Engineer: An arginine sits on a loop of the target, a lipocalin-like domain-containing protein from Actinomycetes, and our antibody Fv meets both its backbone and its side chain.

The target sequence is MTIVGEWDVLIKTPIGSLVVTYAFSPDEDGLRGTATLNGETMSLRDISVDGDTVTWQQSVTKPMRLNLEFDVIVTGDQLNGHSRAGRLPRSKVTGTRRG

The starting Fv is VH: QVQLPESGPRLVKPSETLSLTCSVSGESITNDYFYWTWIRQHPGKGLEWIGNIQYDGSTIYSPSLKTRLTISIDTSKNQFYLRLNSATAADTAVYYCARFGFNDDDDDDDDDDIMVWGQGTTVTVSS VL: DIVMTQSPLSLPVTPGEPASISCRSSQSHEKSDEFNYLDWYLQKPGQSPQLLIYLVSNRFSGVPDRFSGSGSGTYFTLKISRVEAEDVGVYYCMQIHGGLTTFGQGTKVEIK

Co-folded model of the target and the binder:
């Protein structure tokens, strides 16, 4: 299963849980993605696919900026993995495809 | 190096507004890796968090103080402020401003200066 | 609303002996498997608090290796392997959860 589509994702961070909507779409040279949190949409960086594994980078800004690296595995309508901000412990990431 | 001196009246009369300023030097208060916080310590007691503000004016307040509390920011002066309305003797404390966050934007994996505290200023609420 | 409960509140110690302080979050049985941000601070007499341990177990720059932190879920521990006279003061845990910051009541460490 491809990561293309929309996802409701829960990210457990050291400072609280985030509920984020992701949208991945094909681009001429790969994938582009966006993350929407609290009505604010940001572009994802450096999206890479290796089999069922997808990695990307993004920033969140509330309650403070964290630059996050994501590493997830897509299984059907589920995604599971981790995010990491620098030297902070990894946070669990779980998601379900919309619709 | 970042410094966070607190300033304002040190004696406040009951029912008046307690007002303090934190003047940030050594970095810009618009740095969005951090939030700016007020913490107080009553005589002989422990630390109590008051609230946070980010550069864009977004605030989070302690539920116990929320109804009396305003935290504001002036990015042009590199300052943030505490206003606590309807002061009582129970508001007598040392007040600290502080900066919290993780700046991992440089090439160094060092997470230094995660929490930077001001010196603290004593405010007495008394007739 | 989270309450952070420290134990003990007073800890008289003999130099050279180990010391241990615990911190428990009231958030435990609803979100016990959720990672929470937790720091340990030391306030020496007459000073502002200083960071010792961040994110449960990471020693801050310049903090001696006799200090260590551990824990998960809702229960966290600060250990001092061999207490020194300079370690006296009040120790606080601090948690951030859901954007709210909460301090423990403090543990006063003093030489007996």
């Amino acid at each position: 299963m491809t990561i293309v589509g929309e996802w409701d994702v829960l990210i457990k961070t050291p400072i609280g849980s985030l509920v984020v909507t992701y949208a991945f779409s094909p681009d001429e040279d790969g994938l582009r993605g966006t993350a929407t949190l609290n009505g604010e949409t940001m572009s994802l960086r450096d999206i890479s696919v290796d089999g069922d594994t997808v990695t990307w980078q993004q920033s969140v800004t509330k309650p403070m900026r964290l630059n996050l690296e994501f590493d997830v595995i897509v299984t059907g309508d589920q995604l599971n993995g981790h995010s990491r901000a620098g030297r902070l412990p990894r946070s669990k990431v779980t998601g379900t495809r919309r619709g | 190096q970042v410094q966070l001196p607190e300033s304002g009246p040190r004696l406040v009369k009951p029912s008046e507004t307690l007002s303090l300023t934190c003047s940030v030097s050594g970095e810009s208060i618009t740095n969005d890796y951090f939030y700016w916080t007020w913490i107080r310590q009553h005589p002989g007691k422990g630390l109590e968090w008051i609230g946070n503000i980010q550069y864009d004016g977004s605030t989070i307040y302690s539920p116990s103080l929320k109804t009396r509390l305003t935290i504001s920011i002036d990015t042009s002066k590199n300052q943030f402020y505490l206003r606590l309305n309807s002061a009582t003797a129970a508001d007598t404390a040392v007040y600290y401003c502080a900066r919290f966050g993780f700046n991992d934007d440089d090439d160094d994996d060092d997470d230094d200066d995660i929490m930077v505290w001001g010196q603290g200023t004593t405010v007495t609420v008394s007739s | 609303d989270i309450v952070m409960t420290q134990s003990p509140l007073s800890l008289p110690v003999t130099p050279g002996e180990p010391a241990s302080i615990s911190c428990r979050s009231s958030q435990s049985h609803e979100k016990s498997d959720e990672f929470n941000y937790l720091d340990w601070y030391l306030q020496k007499p007459g000073q502002s608090p200083q960071l010792l341990i961040y994110l449960v177990s990471n020693r801050f720059s310049g903090v001696p290796d006799r200090f260590s932190g551990s824990g998960s879920g809702t229960y966290f521990t600060l250990k001092i392997s061999r207490v020194e006279a300079e370690d006296v003061g009040v120790y606080y845990c601090m948690q951030i959860h859901g954007g709210l910051t909460t301090f423990g009541q403090g543990t006063k460490v003093e030489i007996k």

How is the site held?

Analyst: Every structure and outcome here is a computed estimate, still to be tested by experiment. Numbering runs sequentially along each chain, and residues without VH or VL belong to the target. That arginine is Arg65, paired with VH Asp32. VH also covers neighbouring Thr61 to Met64 and hydrogen-bonds to Asn67, while VL rests on Pro14, Ile15 and Pro89. Each trial is compared with the parent, the best design so far.

Engineer: We begin with VH aspartate 109 to glutamate and VL phenylalanine 35 to tyrosine. The aspartate, in CDR-H3, grazes Arg87, and the phenylalanine, in CDR-L1, lies against Pro14.

Analyst: Computed binding goes up, and both swaps are kept. VH Glu109 finds no lasting partner, while VL Tyr35 touches Pro89 as well as Pro14. Aromatic rings suit proline surfaces, which may help, though the swaps aren't tested separately.

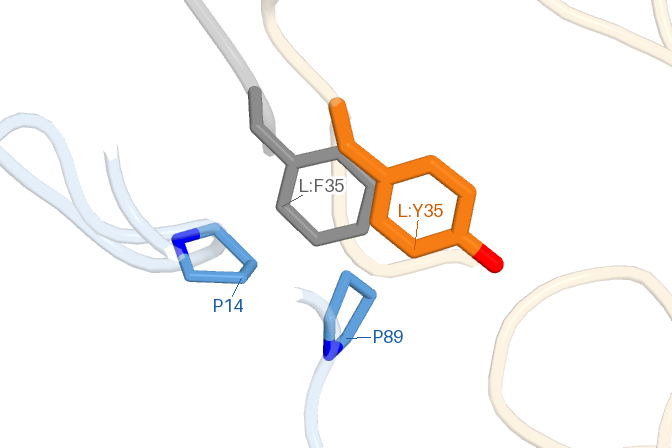
VL phenylalanine 35 to tyrosine beside Pro14 and Pro89, with the old side chain gray, the new one orange and the target's residues blue. Here and below, any dashes link polar atoms that lie close in one sampled model; the discussion ignores those that don't recur across predictions.

Engineer: What about VH phenylalanine 34 to serine with VH aspartate 56 to isoleucine? The first brushes Met64 from CDR-H1, and the second forms a salt bridge with Lys62 from CDR-H2.

Analyst: Predicted affinity is about the same, so the parent stays. The Fv adopts a different pose, with VH Ser34 just reaching Pro89 and VH Ile56 holding nothing steadily. That rearrangement obscures what the lost salt bridge is worth.

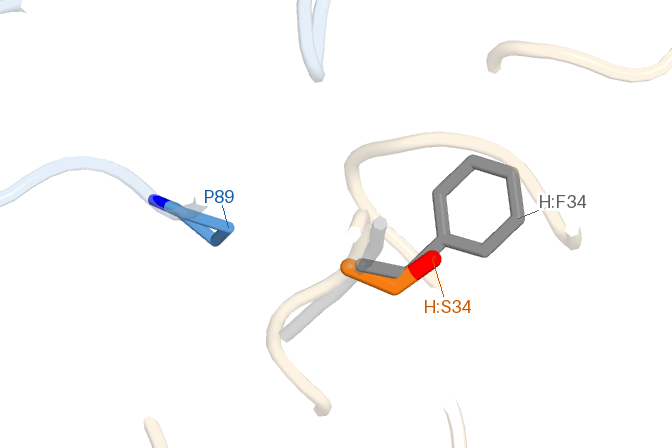
VH phenylalanine 34 to serine near Pro89, with the old binder laid onto the new pose.

Engineer: VL glutamate 34, in CDR-L1, has no stable contact. What happens with glutamate 34 to tryptophan?

Analyst: The modelled interaction gets stronger, giving a new parent. The pose shifts, and VL Trp34 nestles among Ile11, Leu18, Val20, Leu37, Met42, Val60 and Leu68. These strand residues form a hydrophobic pocket, a poor home for a carboxylate, so burying the large indole probably explains the gain. VL Ser32 also picks up a backbone hydrogen bond with Asn38.

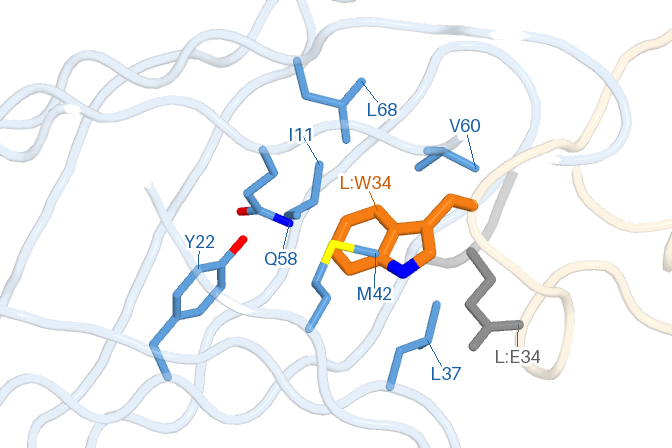
VL glutamate 34 to tryptophan among Ile11, Tyr22, Leu37, Met42, Gln58, Val60 and Leu68, with the old binder laid onto the new pose.

Engineer: Next come VL tyrosine 37 to methionine and VL leucine 55 to tyrosine. Both old residues now touch Leu88, and the leucine, in CDR-L2, also meets Pro14.

Analyst: This pair outperforms the parent in silico and is carried forward. VL Met37 keeps Leu88, while VL Tyr55 spans Pro14, Ile15, Leu88 and Pro89. A broad ring bridging two nonpolar loops plausibly outweighs a few contacts lost elsewhere, but the methionine may contribute too.

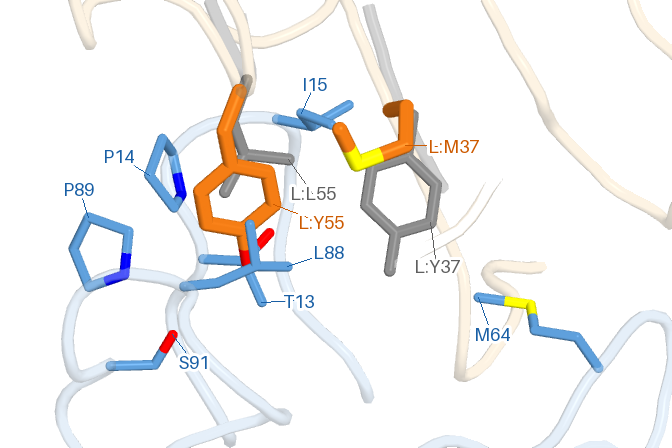
VL leucine 55 to tyrosine and tyrosine 37 to methionine, with Pro14, Ile15, Met64, Leu88 and Pro89 among the target residues.

Engineer: And VH phenylalanine 34 to tyrosine with VL asparagine 36 to leucine? The phenylalanine skims Met64, and the asparagine leans on Ile15.

Analyst: Predicted affinity is lower, so neither stays. Each replacement keeps its predecessor's contact, but VH Tyr33 loses its hydrogen bond to Asn67 and VL Met37 leaves Leu88. The cost may lie in disturbing these neighbours.

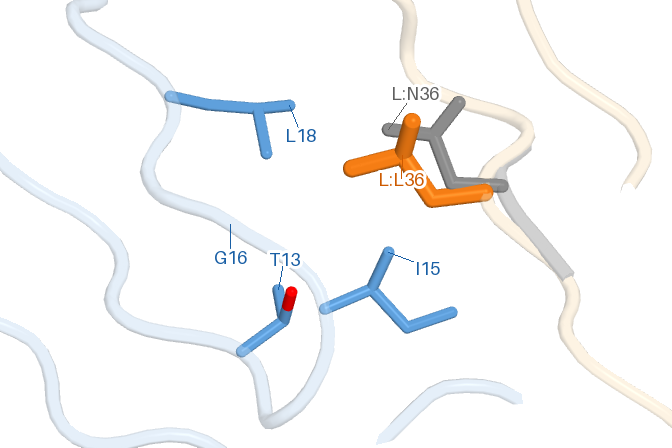
VL asparagine 36 to leucine beside Thr13, Ile15, Gly16 and Leu18.

Engineer: Take VH isoleucine 60 to asparagine and VL methionine 37 to leucine. The isoleucine lightly touches Pro63, and the methionine rests on Leu88.

Analyst: Computed binding goes down sharply, and the parent stands. VH Asn60 has no firm contact, and VL Leu37 meets Met64 instead of Leu88. VH loses hydrogen bonds to Thr61, Arg65 and Asn67. Perhaps the branched leucine seats the Fv differently, though either swap could be responsible.

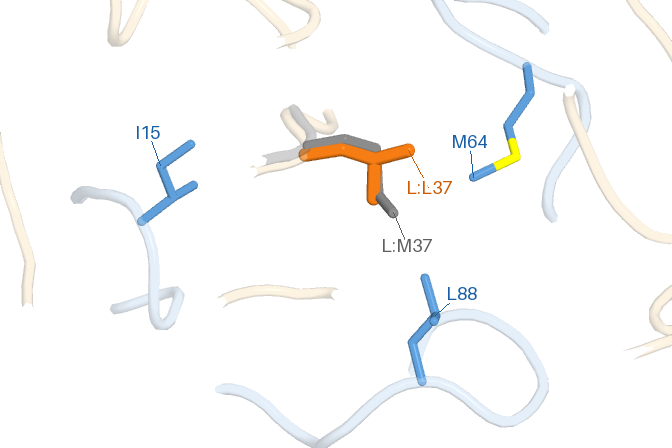
VL methionine 37 to leucine with Ile15, Met64 and Leu88.

Engineer: In CDR-H1, VH Asp32 holds Arg65 by a salt bridge and a backbone-to-backbone hydrogen bond, while VH Tyr33 lies against Arg65 and bonds to Asn67. What of aspartate 32 to glutamate plus tyrosine 33 to aspartate?

Analyst: The combination is predicted to impair binding and is dropped. VH Glu32 keeps the salt bridge but loses the backbone bond, and VH Asp33 only grazes Met64 and Arg65. Extra negative charge seems no substitute for backbone pairing and an aromatic face against the arginine.

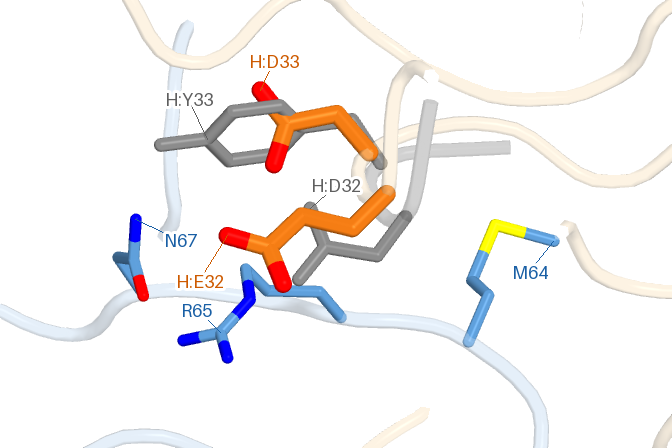
VH aspartate 32 to glutamate and tyrosine 33 to aspartate near Met64, Arg65 and Asn67.

Engineer: How about VH asparagine 52 to alanine and VH glycine 101 to proline? They make glancing contact with Pro63 and Met64, respectively.

Analyst: That design underperforms in silico, leaving the parent in place. VH Ala52 brushes Met64, and VH Pro101 has no regular partner. More tellingly, VH Asp32 abandons Arg65 for Arg87. Proline may constrain CDR-H3, or alanine may remove internal support, displacing contacts farther away.

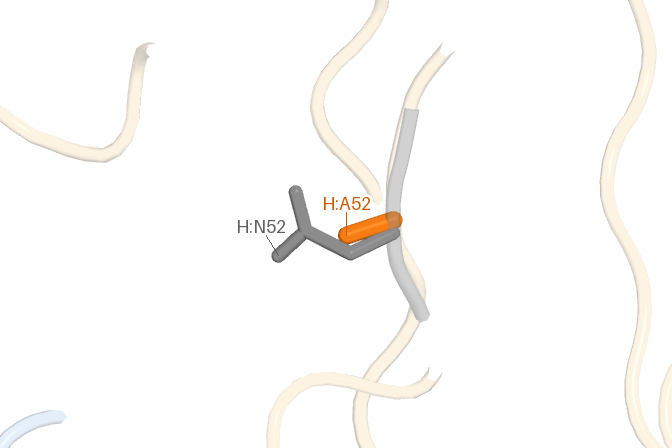
VH asparagine 52 to alanine, with the old binder laid onto the new pose and no target residue close enough to draw.

Engineer: Now VH tyrosine 33 to leucine and VL tyrosine 55 to threonine. One ring serves Arg65 and Asn67, and the other covers Pro14, Ile15, Leu88 and Pro89.

Analyst: The modelled interaction gets much weaker, so both tyrosines remain. The pose shifts. VH Leu33 still touches Arg65 but cannot offer Asn67 a side-chain hydrogen bond, and VL Thr55 loses hold of both loops, probably being too short. Their shares of the loss are unknown.

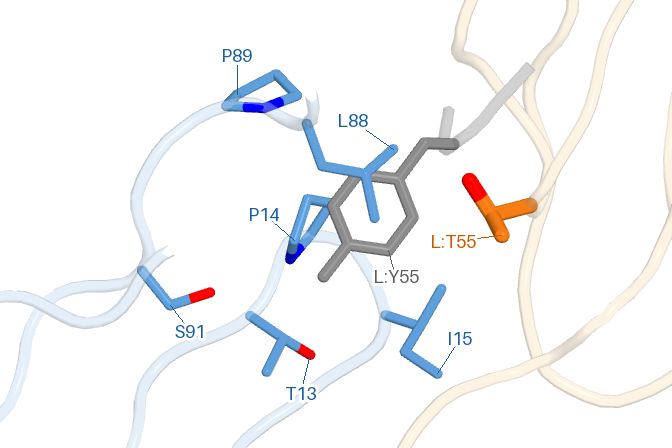
VL tyrosine 55 to threonine with Thr13, Pro14, Ile15, Leu88, Pro89 and Ser91.

Engineer: Consider VH aspartate 32 to asparagine with VL serine 32 to glycine. The aspartate pairs with Arg65, and the serine has that backbone bond with Asn38.

Analyst: Predicted affinity is far lower, and the pair is discarded. No reliable pose emerges, so any reason is tentative. Asparagine removes the charge facing Arg65, and glycine could loosen the loop carrying VL Trp34.

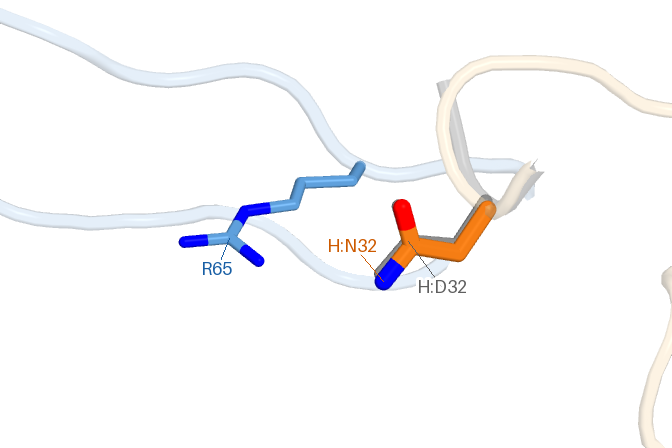
VH aspartate 32 to asparagine near Arg65, with the variant laid onto the parent's pose.

Engineer: Within CDR-H3, what about VH phenylalanine 102 to tyrosine and VH aspartate 105 to asparagine? The ring sits against Leu88, and the aspartate has no consistent partner.

Analyst: Computed binding is essentially unchanged, and the parent is retained. VH Tyr102 keeps Leu88 and adds a backbone bond with Arg87, while VH Asn105 stays unengaged. CDR-H1 loses hydrogen bonds to Arg65 and Asn67, so gains and losses may cancel.

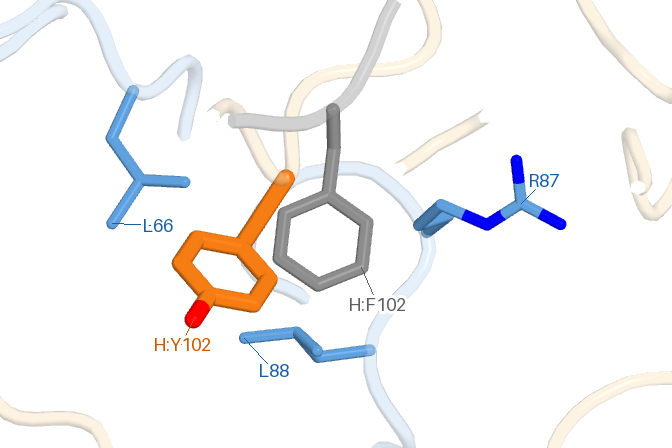
VH phenylalanine 102 to tyrosine beside Leu66, Arg87 and Leu88.

Engineer: Suppose VH phenylalanine 34 to tyrosine comes with VL asparagine 36 to alanine. The originals skim Met64 and touch Ile15, as before.

Analyst: Computed binding goes down, and the swaps are set aside. VH Tyr34 still skims Met64 and VL Ala36 still reaches Ile15, but the bond from VH Tyr33 to Asn67 disappears again. The shared tyrosine swap is a suspect, though losing the asparagine could also matter.

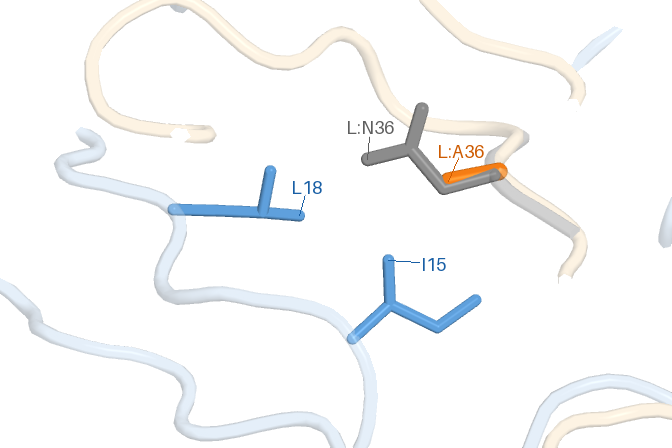
VL asparagine 36 to alanine next to Ile15 and Leu18.

Engineer: And VH phenylalanine 34 to tyrosine with VH isoleucine 60 to valine, at the fringes of Met64 and Pro63?

Analyst: This too is predicted to impair binding and isn't kept. VH Tyr34 gains nothing, and the shorter VH Val60 slips off Pro63. Every design with VH Tyr34 loses the VH Tyr33 bond to Asn67, suggesting that the added hydroxyl unsettles CDR-H1, although that swap never appears alone.

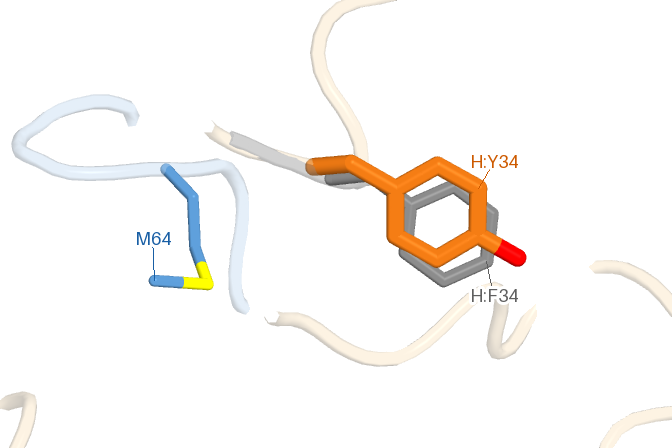
VH phenylalanine 34 to tyrosine near Met64.

Engineer: What follows from VL tryptophan 34 to proline and VL tyrosine 55 to aspartate? The tryptophan occupies the hydrophobic pocket, and the tyrosine bridges the Pro14 and Leu88 loops.

Analyst: The variant underperforms badly in silico and is dropped, with no dependable pose to inspect. Proline presumably leaves the pocket largely empty, while aspartate presents a charge to a nonpolar surface.

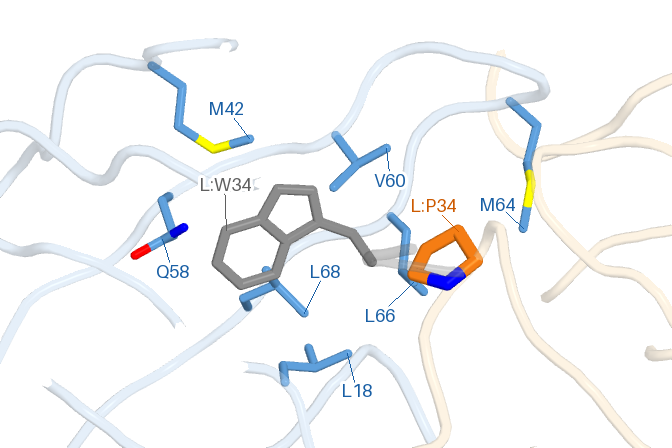
VL tryptophan 34 to proline, laid onto the parent's pose, with Leu18, Met42, Val60 and Leu68 among the target residues.

Engineer: Try VH glutamine 54 to tryptophan with VL tryptophan 34 to aspartate. The glutamine bonds to Lys62 and the Thr61 backbone and touches Pro63, while the tryptophan fills the pocket.

Analyst: Predicted affinity is much lower, so the parent holds. The placement is again uncertain. Burying aspartate among hydrophobic residues should be costly, and a bulky indole is unlikely to reproduce the glutamine's hydrogen bonds.

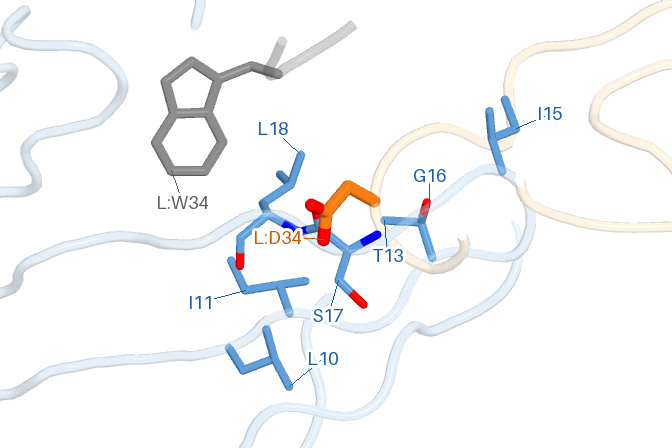
VL tryptophan 34 to aspartate, laid onto the parent's pose, with Ile11, Thr13, Ile15 and Leu18 among the target residues.

Engineer: Then there is VH tyrosine 33 to alanine with VH serine 58 to tyrosine. The old tyrosine contacts Arg65 and Asn67, and the serine touches and hydrogen-bonds to Lys62.

Analyst: Computed binding goes down steeply, and neither is adopted. No trustworthy pose is found. Alanine strips away the ring beside Arg65, and a tyrosine might crowd Lys62 where serine fits.

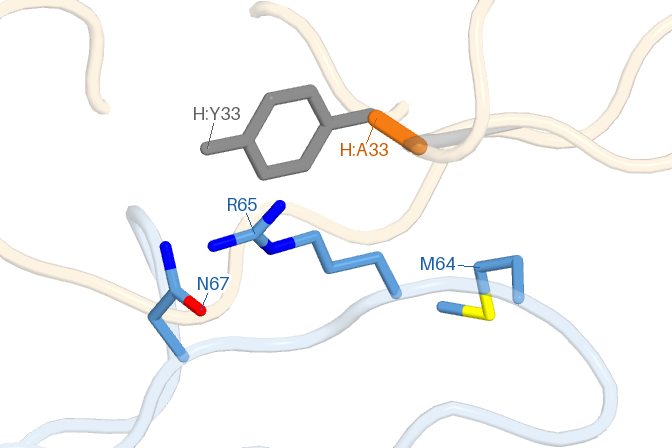
VH tyrosine 33 to alanine near Met64, Arg65 and Asn67, with the variant laid onto the parent's pose.

Engineer: What does VL asparagine 36 to isoleucine do alone, given that the asparagine lies against Ile15?

Analyst: The modelled interaction gets weaker, so the asparagine stays. VL Ile36 still meets Ile15, and the contacts don't explain the drop. Since the leucine and alanine designs also fall behind, the amide may help shape CDR-L1.

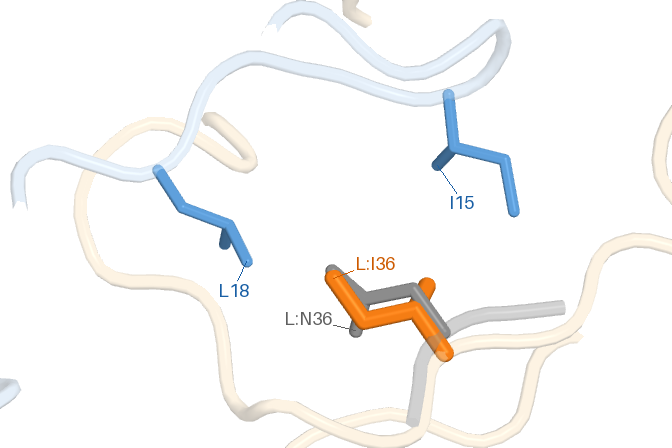
VL asparagine 36 to isoleucine beside Ile15 and Leu18.

Engineer: How about VL glutamate 30 to threonine in CDR-L1 and VL isoleucine 96 to asparagine in CDR-L3? Neither old residue engages the target steadily.

Analyst: Together they are predicted to improve binding, and both are kept. The new residues make no lasting target contact either, so any benefit is presumably indirect.

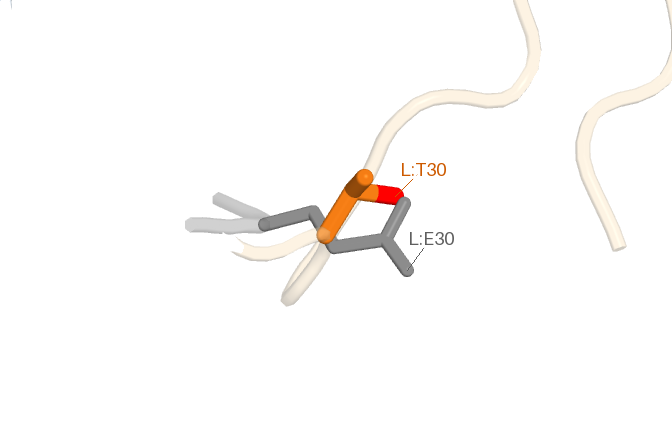
VL glutamate 30 to threonine, with no target residue close enough to draw.

Engineer: Which design comes out best overall?

Analyst: That last one, with far higher predicted affinity than the start and a confidently modelled interface. It carries VH Glu109 and VL Thr30, Trp34, Tyr35, Met37, Tyr55 and Asn96.

Its sequence is VH: QVQLPESGPRLVKPSETLSLTCSVSGESITNDYFYWTWIRQHPGKGLEWIGNIQYDGSTIYSPSLKTRLTISIDTSKNQFYLRLNSATAADTAVYYCARFGFNDDDDDEDDDDIMVWGQGTTVTVSS VL: DIVMTQSPLSLPVTPGEPASISCRSSQSHTKSDWYNMLDWYLQKPGQSPQLLIYYVSNRFSGVPDRFSGSGSGTYFTLKISRVEAEDVGVYYCMQNHGGLTTFGQGTKVEIK

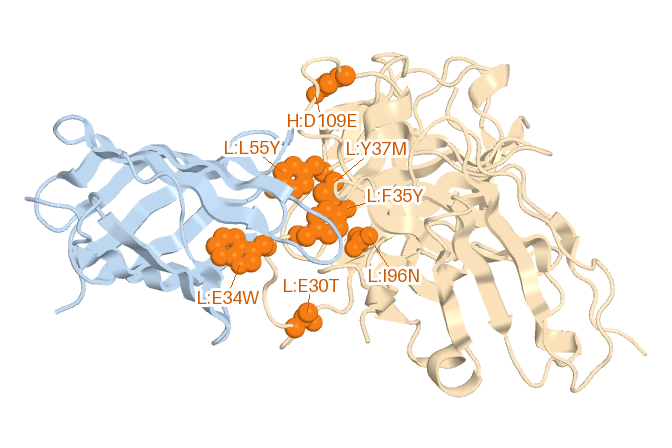
The whole final complex, with the target pale blue, the binder pale orange and side chains that differ from the start as orange spheres.

Engineer: So what does this target want from a binder?

Analyst: The predictions favor a large aromatic at VL 34, filling the pocket around Leu18, Met42, Val60 and Leu68. That is the only gain traced to a single swap. They also favor tyrosine at VL 55 across Pro14, Ile15, Leu88 and Pro89, with VL Met37 and an aromatic at VH 102 against Leu88. Along the Arg65 loop, they favor VH Asp32 for charge and backbone pairing, VH Tyr33 for its ring and its bond to Asn67, and modest polar side chains at VH 54 and 58 facing Lys62.

Mostly on the evidence of paired swaps, they disfavor shrinking or charging the aromatics at VH 33, VL 34 and VL 55, neutralizing VH Asp32, and adding bulk beside Lys62. They also argue against making VL Asn36 hydrophobic, even though it touches an isoleucine.